Side-chain choices in a minibinder against a DUF2249 protein

The target is a DUF2249 domain-containing protein from Gammaproteobacteria.

Target sequence: MEFVAIDVSELAPPEPMTVILTALANLEQGDCLLVTHRRQPFPLYEKLIQAGWAYHCQVHSDDHISLFIYRQIAQQLFEQHFNDRNFQSKG

Starting binder sequence: GKISKRDLIKFIQLAEYYKDSASYIARLLKKKGGKEMSKEDKDKLEDTYLDLKEDYDNMRKIIEKVLQ

Structure prediction before any mutation:
Amino acid sequence: MEFVAIDVSELAPPEPMTVILTALANLEQGDCLLVTHRRQPFPLYEKLIQAGWAYHCQVHSDDHISLFIYRQIAQQLFEQHFNDRNFQSKG
Amino acid sequence: GKISKRDLIKFIQLAEYYKDSASYIARLLKKKGGKEMSKEDKDKLEDTYLDLKEDYDNMRKIIEKVLQ
């Protein structure tokens, strides 16, 4: 599993959603999109789940999060690679 | 007016995201049914409200170009 990074933290609505959705459309099925963002895009989460995606969000501060988006069928692969790369602590 | 095609597309996208944000807030408020909202749900409400505010401000700026 490769982690494909994008940063939407400097973008104003609606650009973060547009960039994320475009990146997901180009993402290989076994890969994970890693999004740097100012806020959690809560309205997006329901749409992701309904379309067969899963997510995991790390909140670093009030205006800094890391959002991982991957296919639901890749959940176990994500957990293995996420733990192996030690994203959980970022330390 | 003085609106470009790019500005029109951006306005439509802002309006769609505004609708999604407002619908999400409405669902959070309905979920409680008169019960106290959890801290987690309050945080979700606040974050989504901040998005809705910024979205509205961006829509307003586009409208102001037309009205000038």
């Amino acid at each position: 599993m490769e982690f494909v990074a994008i940063d939407v933290s400097e973008l104003a609505p609606p650009e973060p959603m547009t960039v994320i959705l475009t990146a997901l459309a180009n993402l290989e099925q076994g890969d994970c999109l890693l999004v740097t963002h100012r806020r959690q895009p809560f309205p997006l989460y329901e749409k992701l789940i309904q379309a067969g995606w899963a997510y995991h969000c790390q909140v670093h501060s009030d205006d800094h999060i890391s959002l991982f988006i991957y296919r639901q069928i890749a959940q176990q692969l994500f957990e293995q690679h996420f733990n192996d790369r030690n994203f959980q602590s970022k330390g | 007016g003085k609106i470009s095609k790019r500005d029109l597309i951006k306005f439509i996208q802002l309006a769609e995201y505004y609708k999604d944000s407002a619908s999400y807030i409405a669902r959070l408020l309905k979920k409680k049914g008169g019960k106290e909202m959890s801290k987690e749900d309050k945080d979700k409400l606040e974050d989504t409200y901040l998005d809705l505010k910024e979205d509205y401000d961006n829509m307003r700026k586009i409208i102001e170009k037309v009205l000038q």

All structures here are computed models of the binder with its target, and every outcome is a prediction drawn from them, not a measurement.

What happens when the binder takes Asp20Gln and Ser21Val together? In its first helix, Asp20 forms a salt bridge with target Lys47, and Ser21 grazes target Pro43. The pair is predicted to diminish binding, so the starting design remains the parent sequence. The variant cannot be placed reliably on the target. Either the lost charge or the added bulk could be responsible.

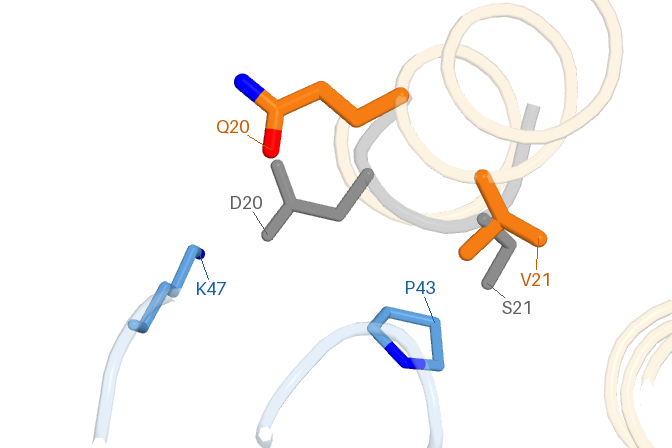
Asp20Gln and Ser21Val laid onto the earlier design's pose near target Pro43 and Lys47, with old side chains gray, new ones orange and target residues blue. The close-ups each come from a single predicted structure, whose polar contacts are dashed; the text counts only contacts that most of the models share.

Binder Tyr24, also in the first helix, rests against target Phe42 and Pro43. What does removing its hydroxyl with Tyr24Phe do? The variant scores about level with the parent sequence and is not kept. The ring may matter more than the hydroxyl, though the modeled pose is too uncertain to confirm this.

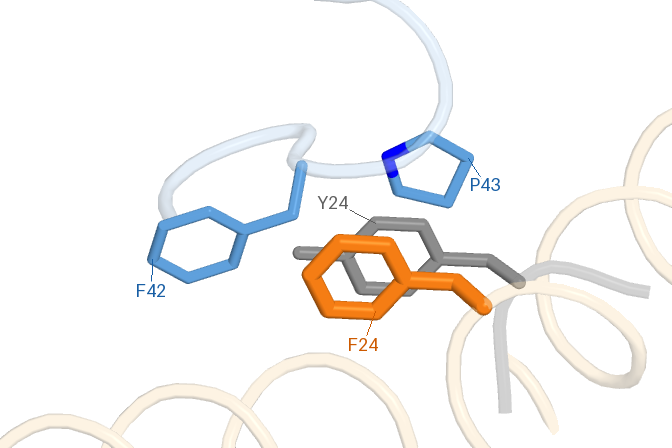
Tyr24Phe beside target Phe42 and Pro43.

How does Arg27Lys fare, given that this first-helix arginine makes a salt bridge with target Glu46? Predicted binding is essentially unchanged, and Arg27 stays. Lysine preserves the positive charge, a plausible explanation, but no dependable pose shows whether the bridge survives.

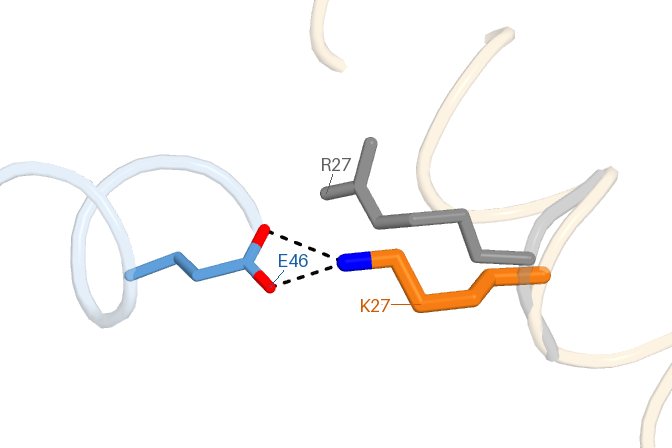
Arg27Lys beside target Glu46.

Leu14 in the binder's first helix lies against the target's loop residues Pro13 and Pro14. What follows from Leu14Phe? The mutation is expected to reduce affinity and is dropped. Its contacts cannot be assigned with confidence, but a larger, rigid ring may fit the two prolines less well than leucine does.

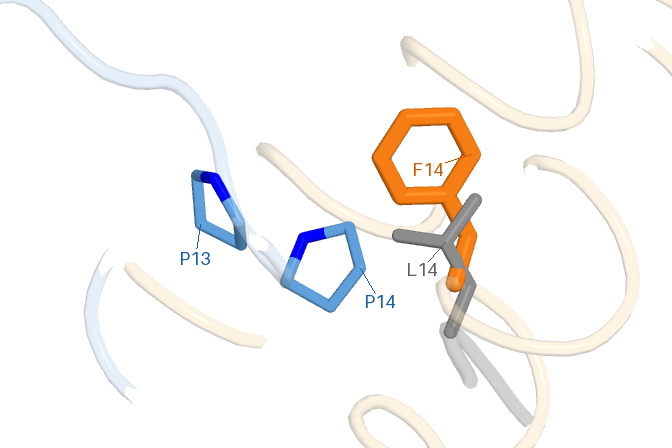
Leu14Phe with target Pro13 and Pro14.

The binder's own Glu46, in the second helix, has no consistent contact with the target. What comes of reversing its charge with Glu46Arg? This variant scores far above the parent sequence and takes its place. Arg46 has no consistent partner either, so direct contacts do not explain the gain. One possibility is that a positive charge suits the neighborhood of target Asp62 better than a negative one.

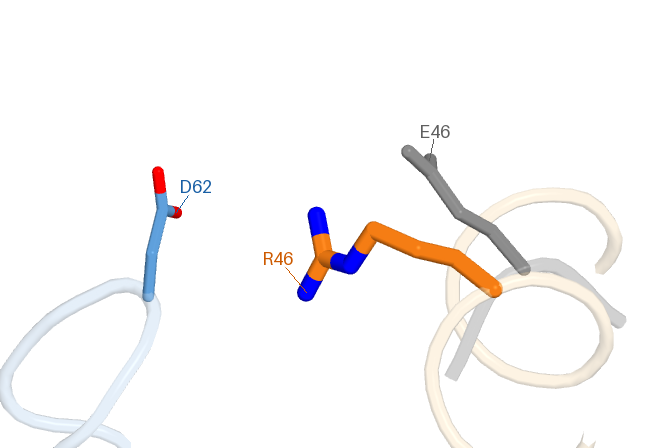
Binder Glu46Arg with target Asp62.

What is the effect of Thr48Ile, where the second-helix threonine sits against target Pro43? It is predicted to diminish binding sharply, and Thr48 is retained. The model finds no convincing arrangement for the complex. Isoleucine replaces a hydroxyl with a larger hydrocarbon group, so the site may be short of room or may favor some polarity.

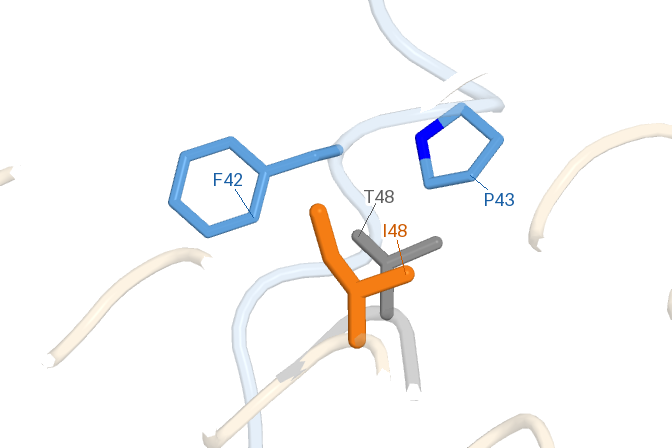
Thr48Ile near target Phe42 and Pro43.

In the parent sequence, second-helix Asp47 touches target Arg39 and Phe42 and hydrogen-bonds to the backbone of target Gln40. How does Asp47Trp compare? It is inferior by the score and is set aside. Tryptophan lies against all three residues but loses the hydrogen bond, which suggests that extra surface does not make up for a well-placed polar interaction.

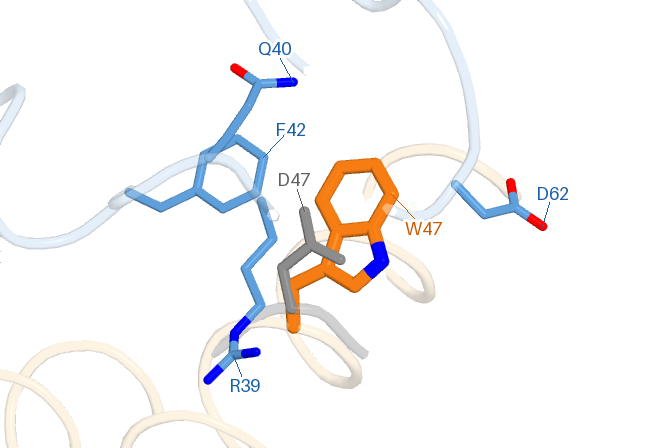
Asp47Trp among target Arg39, Gln40, Phe42 and Asp62.

First-helix Lys10 leans on target Pro14. What does Lys10Gly do? The variant scores far below the parent sequence, which stands. No trustworthy pose emerges. Glycine offers no side chain to cover the proline and also tends to destabilize helices, and either effect could contribute.

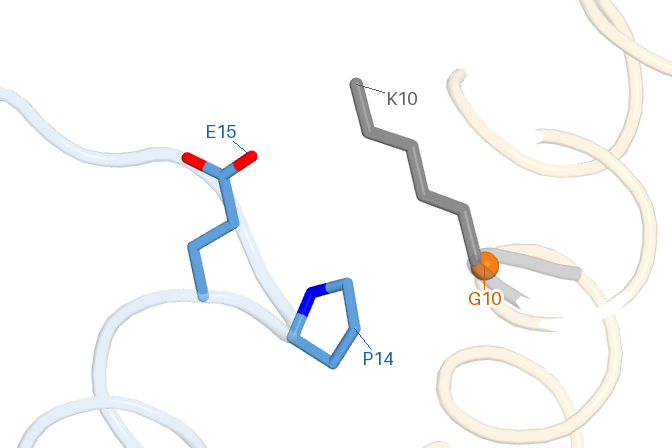
Lys10Gly near target Pro14 and Glu15.

Second-helix Asn58 only brushes target Pro13 in the parent sequence. What should be expected of Asn58Glu? It is predicted to boost binding and joins Arg46 in the parent sequence. Glu58 settles against Pro13, probably because its longer side chain reaches the ring more fully. It forms no salt bridge with the target in the model.

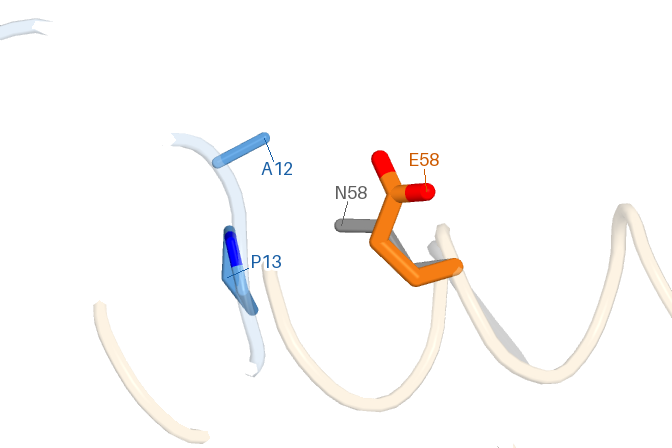
Asn58Glu beside target Ala12 and Pro13.

This round returns to binder Tyr24, still lying against target Phe42 and Pro43. How does Tyr24Asp fare? It is expected to reduce affinity greatly, so tyrosine stays. Aspartate hardly reaches either residue, and binder Thr48 loses its contact with Pro43 too. Since phenylalanine scores about as well as tyrosine, this nonpolar patch appears to favor an aromatic ring over a short, charged group.

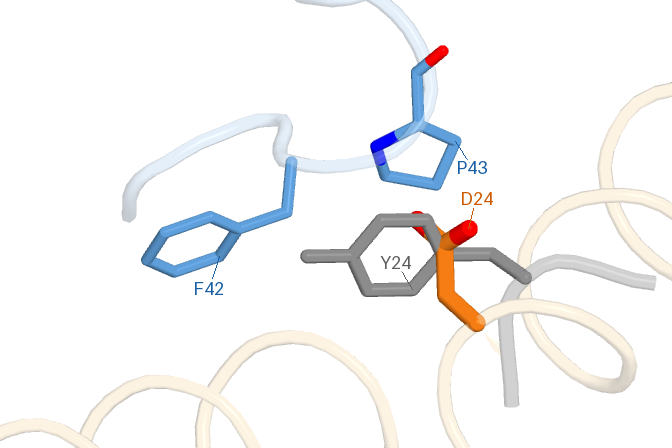
Tyr24Asp with target Phe42 and Pro43.

What if Leu14Val and Thr48Met are combined? Binder Leu14 covers target Pro13 and Pro14, while Thr48 meets target Pro43. The double mutant is far inferior by the score and is discarded. Val14 still touches both prolines and Met48 reaches target Phe42 as well as Pro43, but binder Asp47 loses its Phe42 contact and its hydrogen bond to the target's Gln40 backbone. Methionine may displace its neighbor, or valine may fill its site less well; this round cannot separate the two.

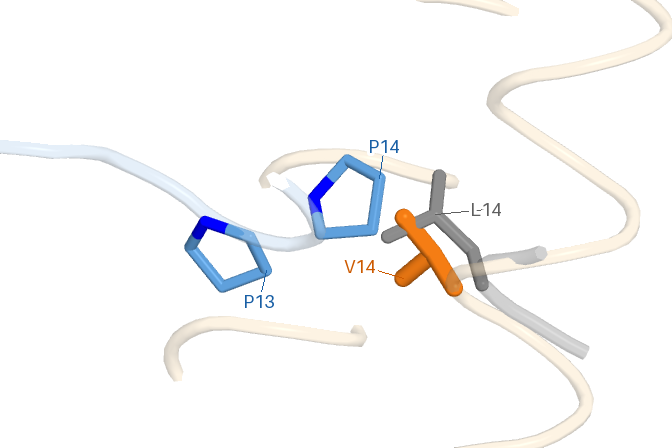
Leu14Val beside target Pro13 and Pro14.

Second-helix Asp43 makes only glancing contact with target Phe42. What does Asp43Leu bring? Predicted binding stays about the same, and the mutation is not carried forward. Leucine does rest on Phe42, and binder Arg46 now meets target Asp62 through a salt bridge and a hydrogen bond to its backbone. Why these added contacts bring no clear gain is unexplained.

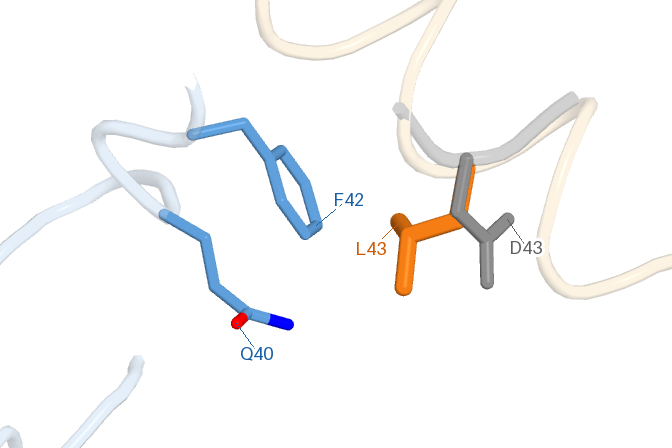
Asp43Leu near target Gln40 and Phe42.

With binder Glu58 lying against target Pro13, how does Glu58Val compare? The two score about equally, and the parent sequence keeps glutamate. Valine contacts the same proline, which supports the inference that this position contributes through packing more than charge.

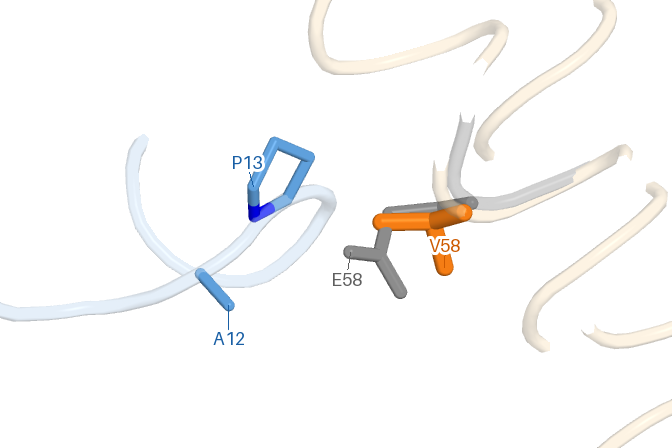
Glu58Val with target Ala12 and Pro13.

Binder Ser21 lightly touches target Pro43. What does the additional methyl group of Ser21Thr do? It is predicted to diminish binding, so serine remains. Threonine's contact with Pro43 is still marginal, while binder Asp47 loses its hydrogen bond to the backbone of target Gln40. A branched side chain here may shift how the helices sit, which would also fit the earlier double mutant containing Val21.

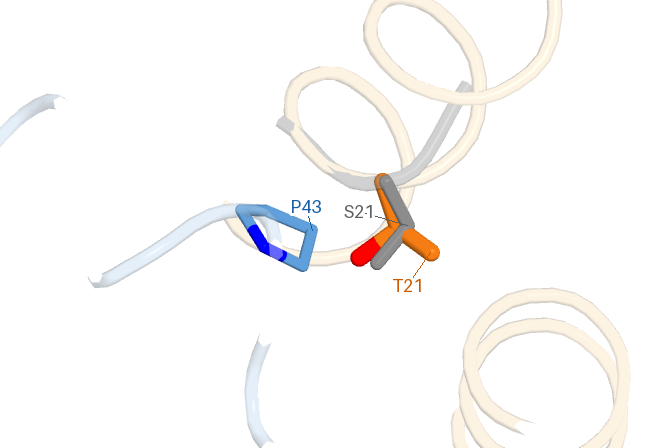
Ser21Thr beside target Pro43.

What results from pairing Asp43Val with Asp51Thr in the second helix? Asp43 skims target Phe42, and Asp51 forms a salt bridge with target Arg39. The pair is expected to enhance affinity, and both mutations enter the parent sequence. Val43 sits against Phe42 and binder Arg46 gains a salt bridge with target Asp62, while Thr51 scarcely reaches Arg39. Better nonpolar contact and less crowding of negative charge on this helix may outweigh the lost bridge. However, Asp43Leu makes similar new contacts without a gain, and neither mutation can be credited alone.

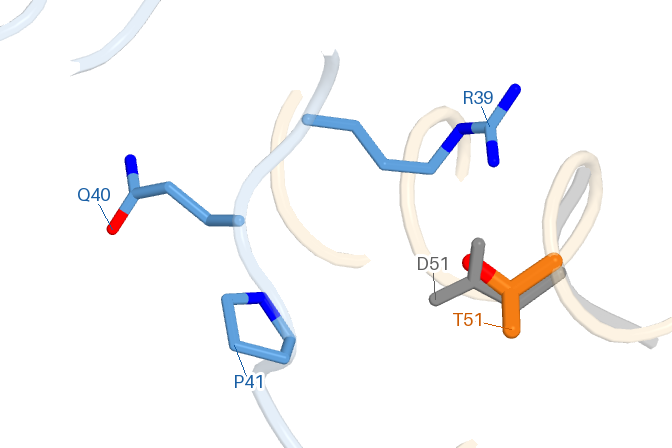
Asp51Thr near target Arg39, Gln40 and Pro41.

How does Leu14Gln affect the binder, where leucine lies across target Pro13 and Pro14? The variant scores far below the parent sequence and is not adopted. Glutamine still touches Pro14 and forms a hydrogen bond to the Pro13 backbone. That bond probably fails to repay the cost of removing an amide from water and giving up leucine's nonpolar fit.

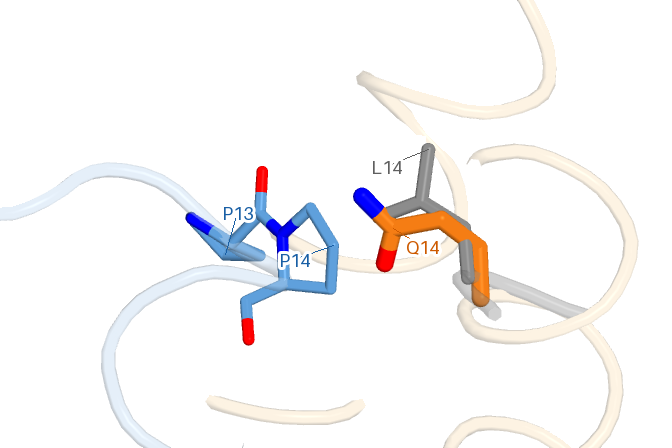
Leu14Gln with target Pro13 and Pro14.

Binder Lys10 still rests on target Pro14. What does Lys10Arg change? Expected affinity is about the same, and lysine is retained. Arginine only grazes target Pro13 and Pro14. Taken with the glycine result, this suggests that a long, positive, helix-friendly residue matters more here than exact packing.

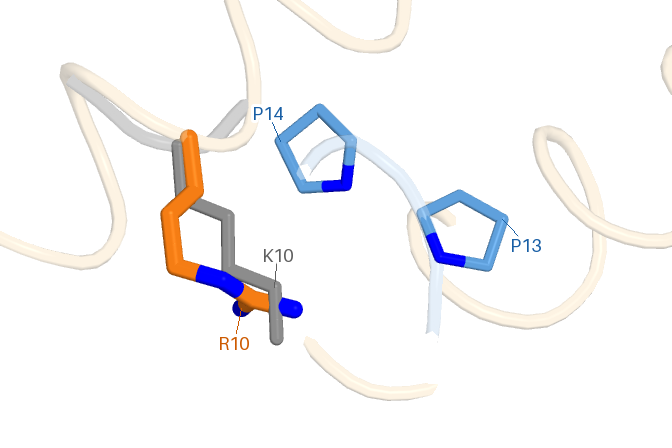
Lys10Arg beside target Pro13 and Pro14.

The best design overall carries Asp43Val, Glu46Arg, Asp51Thr and Asn58Glu. It scores far above the starting design, and its interface is modeled with confidence.

Final binder sequence: GKISKRDLIKFIQLAEYYKDSASYIARLLKKKGGKEMSKEDKVKLRDTYLTLKEDYDEMRKIIEKVLQ

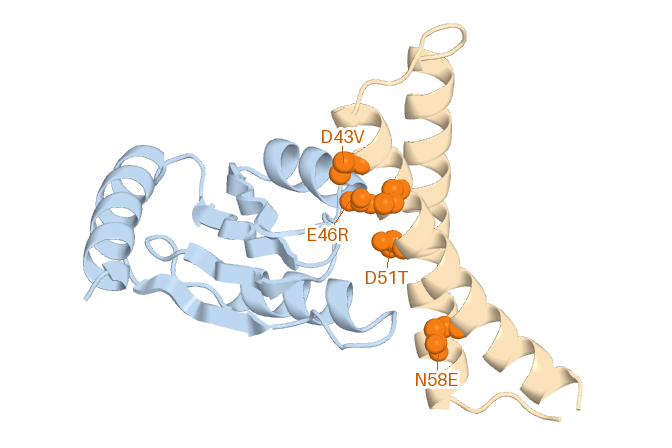
The whole final complex, with the target pale blue, the binder pale orange and the side chains that differ from the start as orange spheres.

The predictions favor a binder that covers two nonpolar patches on the target. At target Pro13 and Pro14, they favor leucine at binder position 14, lysine or arginine at 10, and a side chain at 58 that meets Pro13, either glutamate or valine. At target Phe42 and Pro43, they favor an aromatic ring at binder position 24, with a small serine at 21 and threonine at 48. Valine at 43 is favored in combination with threonine at 51.

Around these patches, the predictions favor arginine over glutamate at binder position 46, near target Asp62, and an aspartate at 47 that hydrogen-bonds to the target's Gln40 backbone. The final model also pairs binder Asp20 with target Lys47, binder Arg27 with target Glu46, and binder Glu54 with target Arg38 and Arg39, although no round isolates the value of those charges. The binder substitutions to avoid, by these predictions, are glycine at 10, phenylalanine or glutamine at 14, branching at 21, aspartate at 24, tryptophan at 47 and larger nonpolar side chains at 48.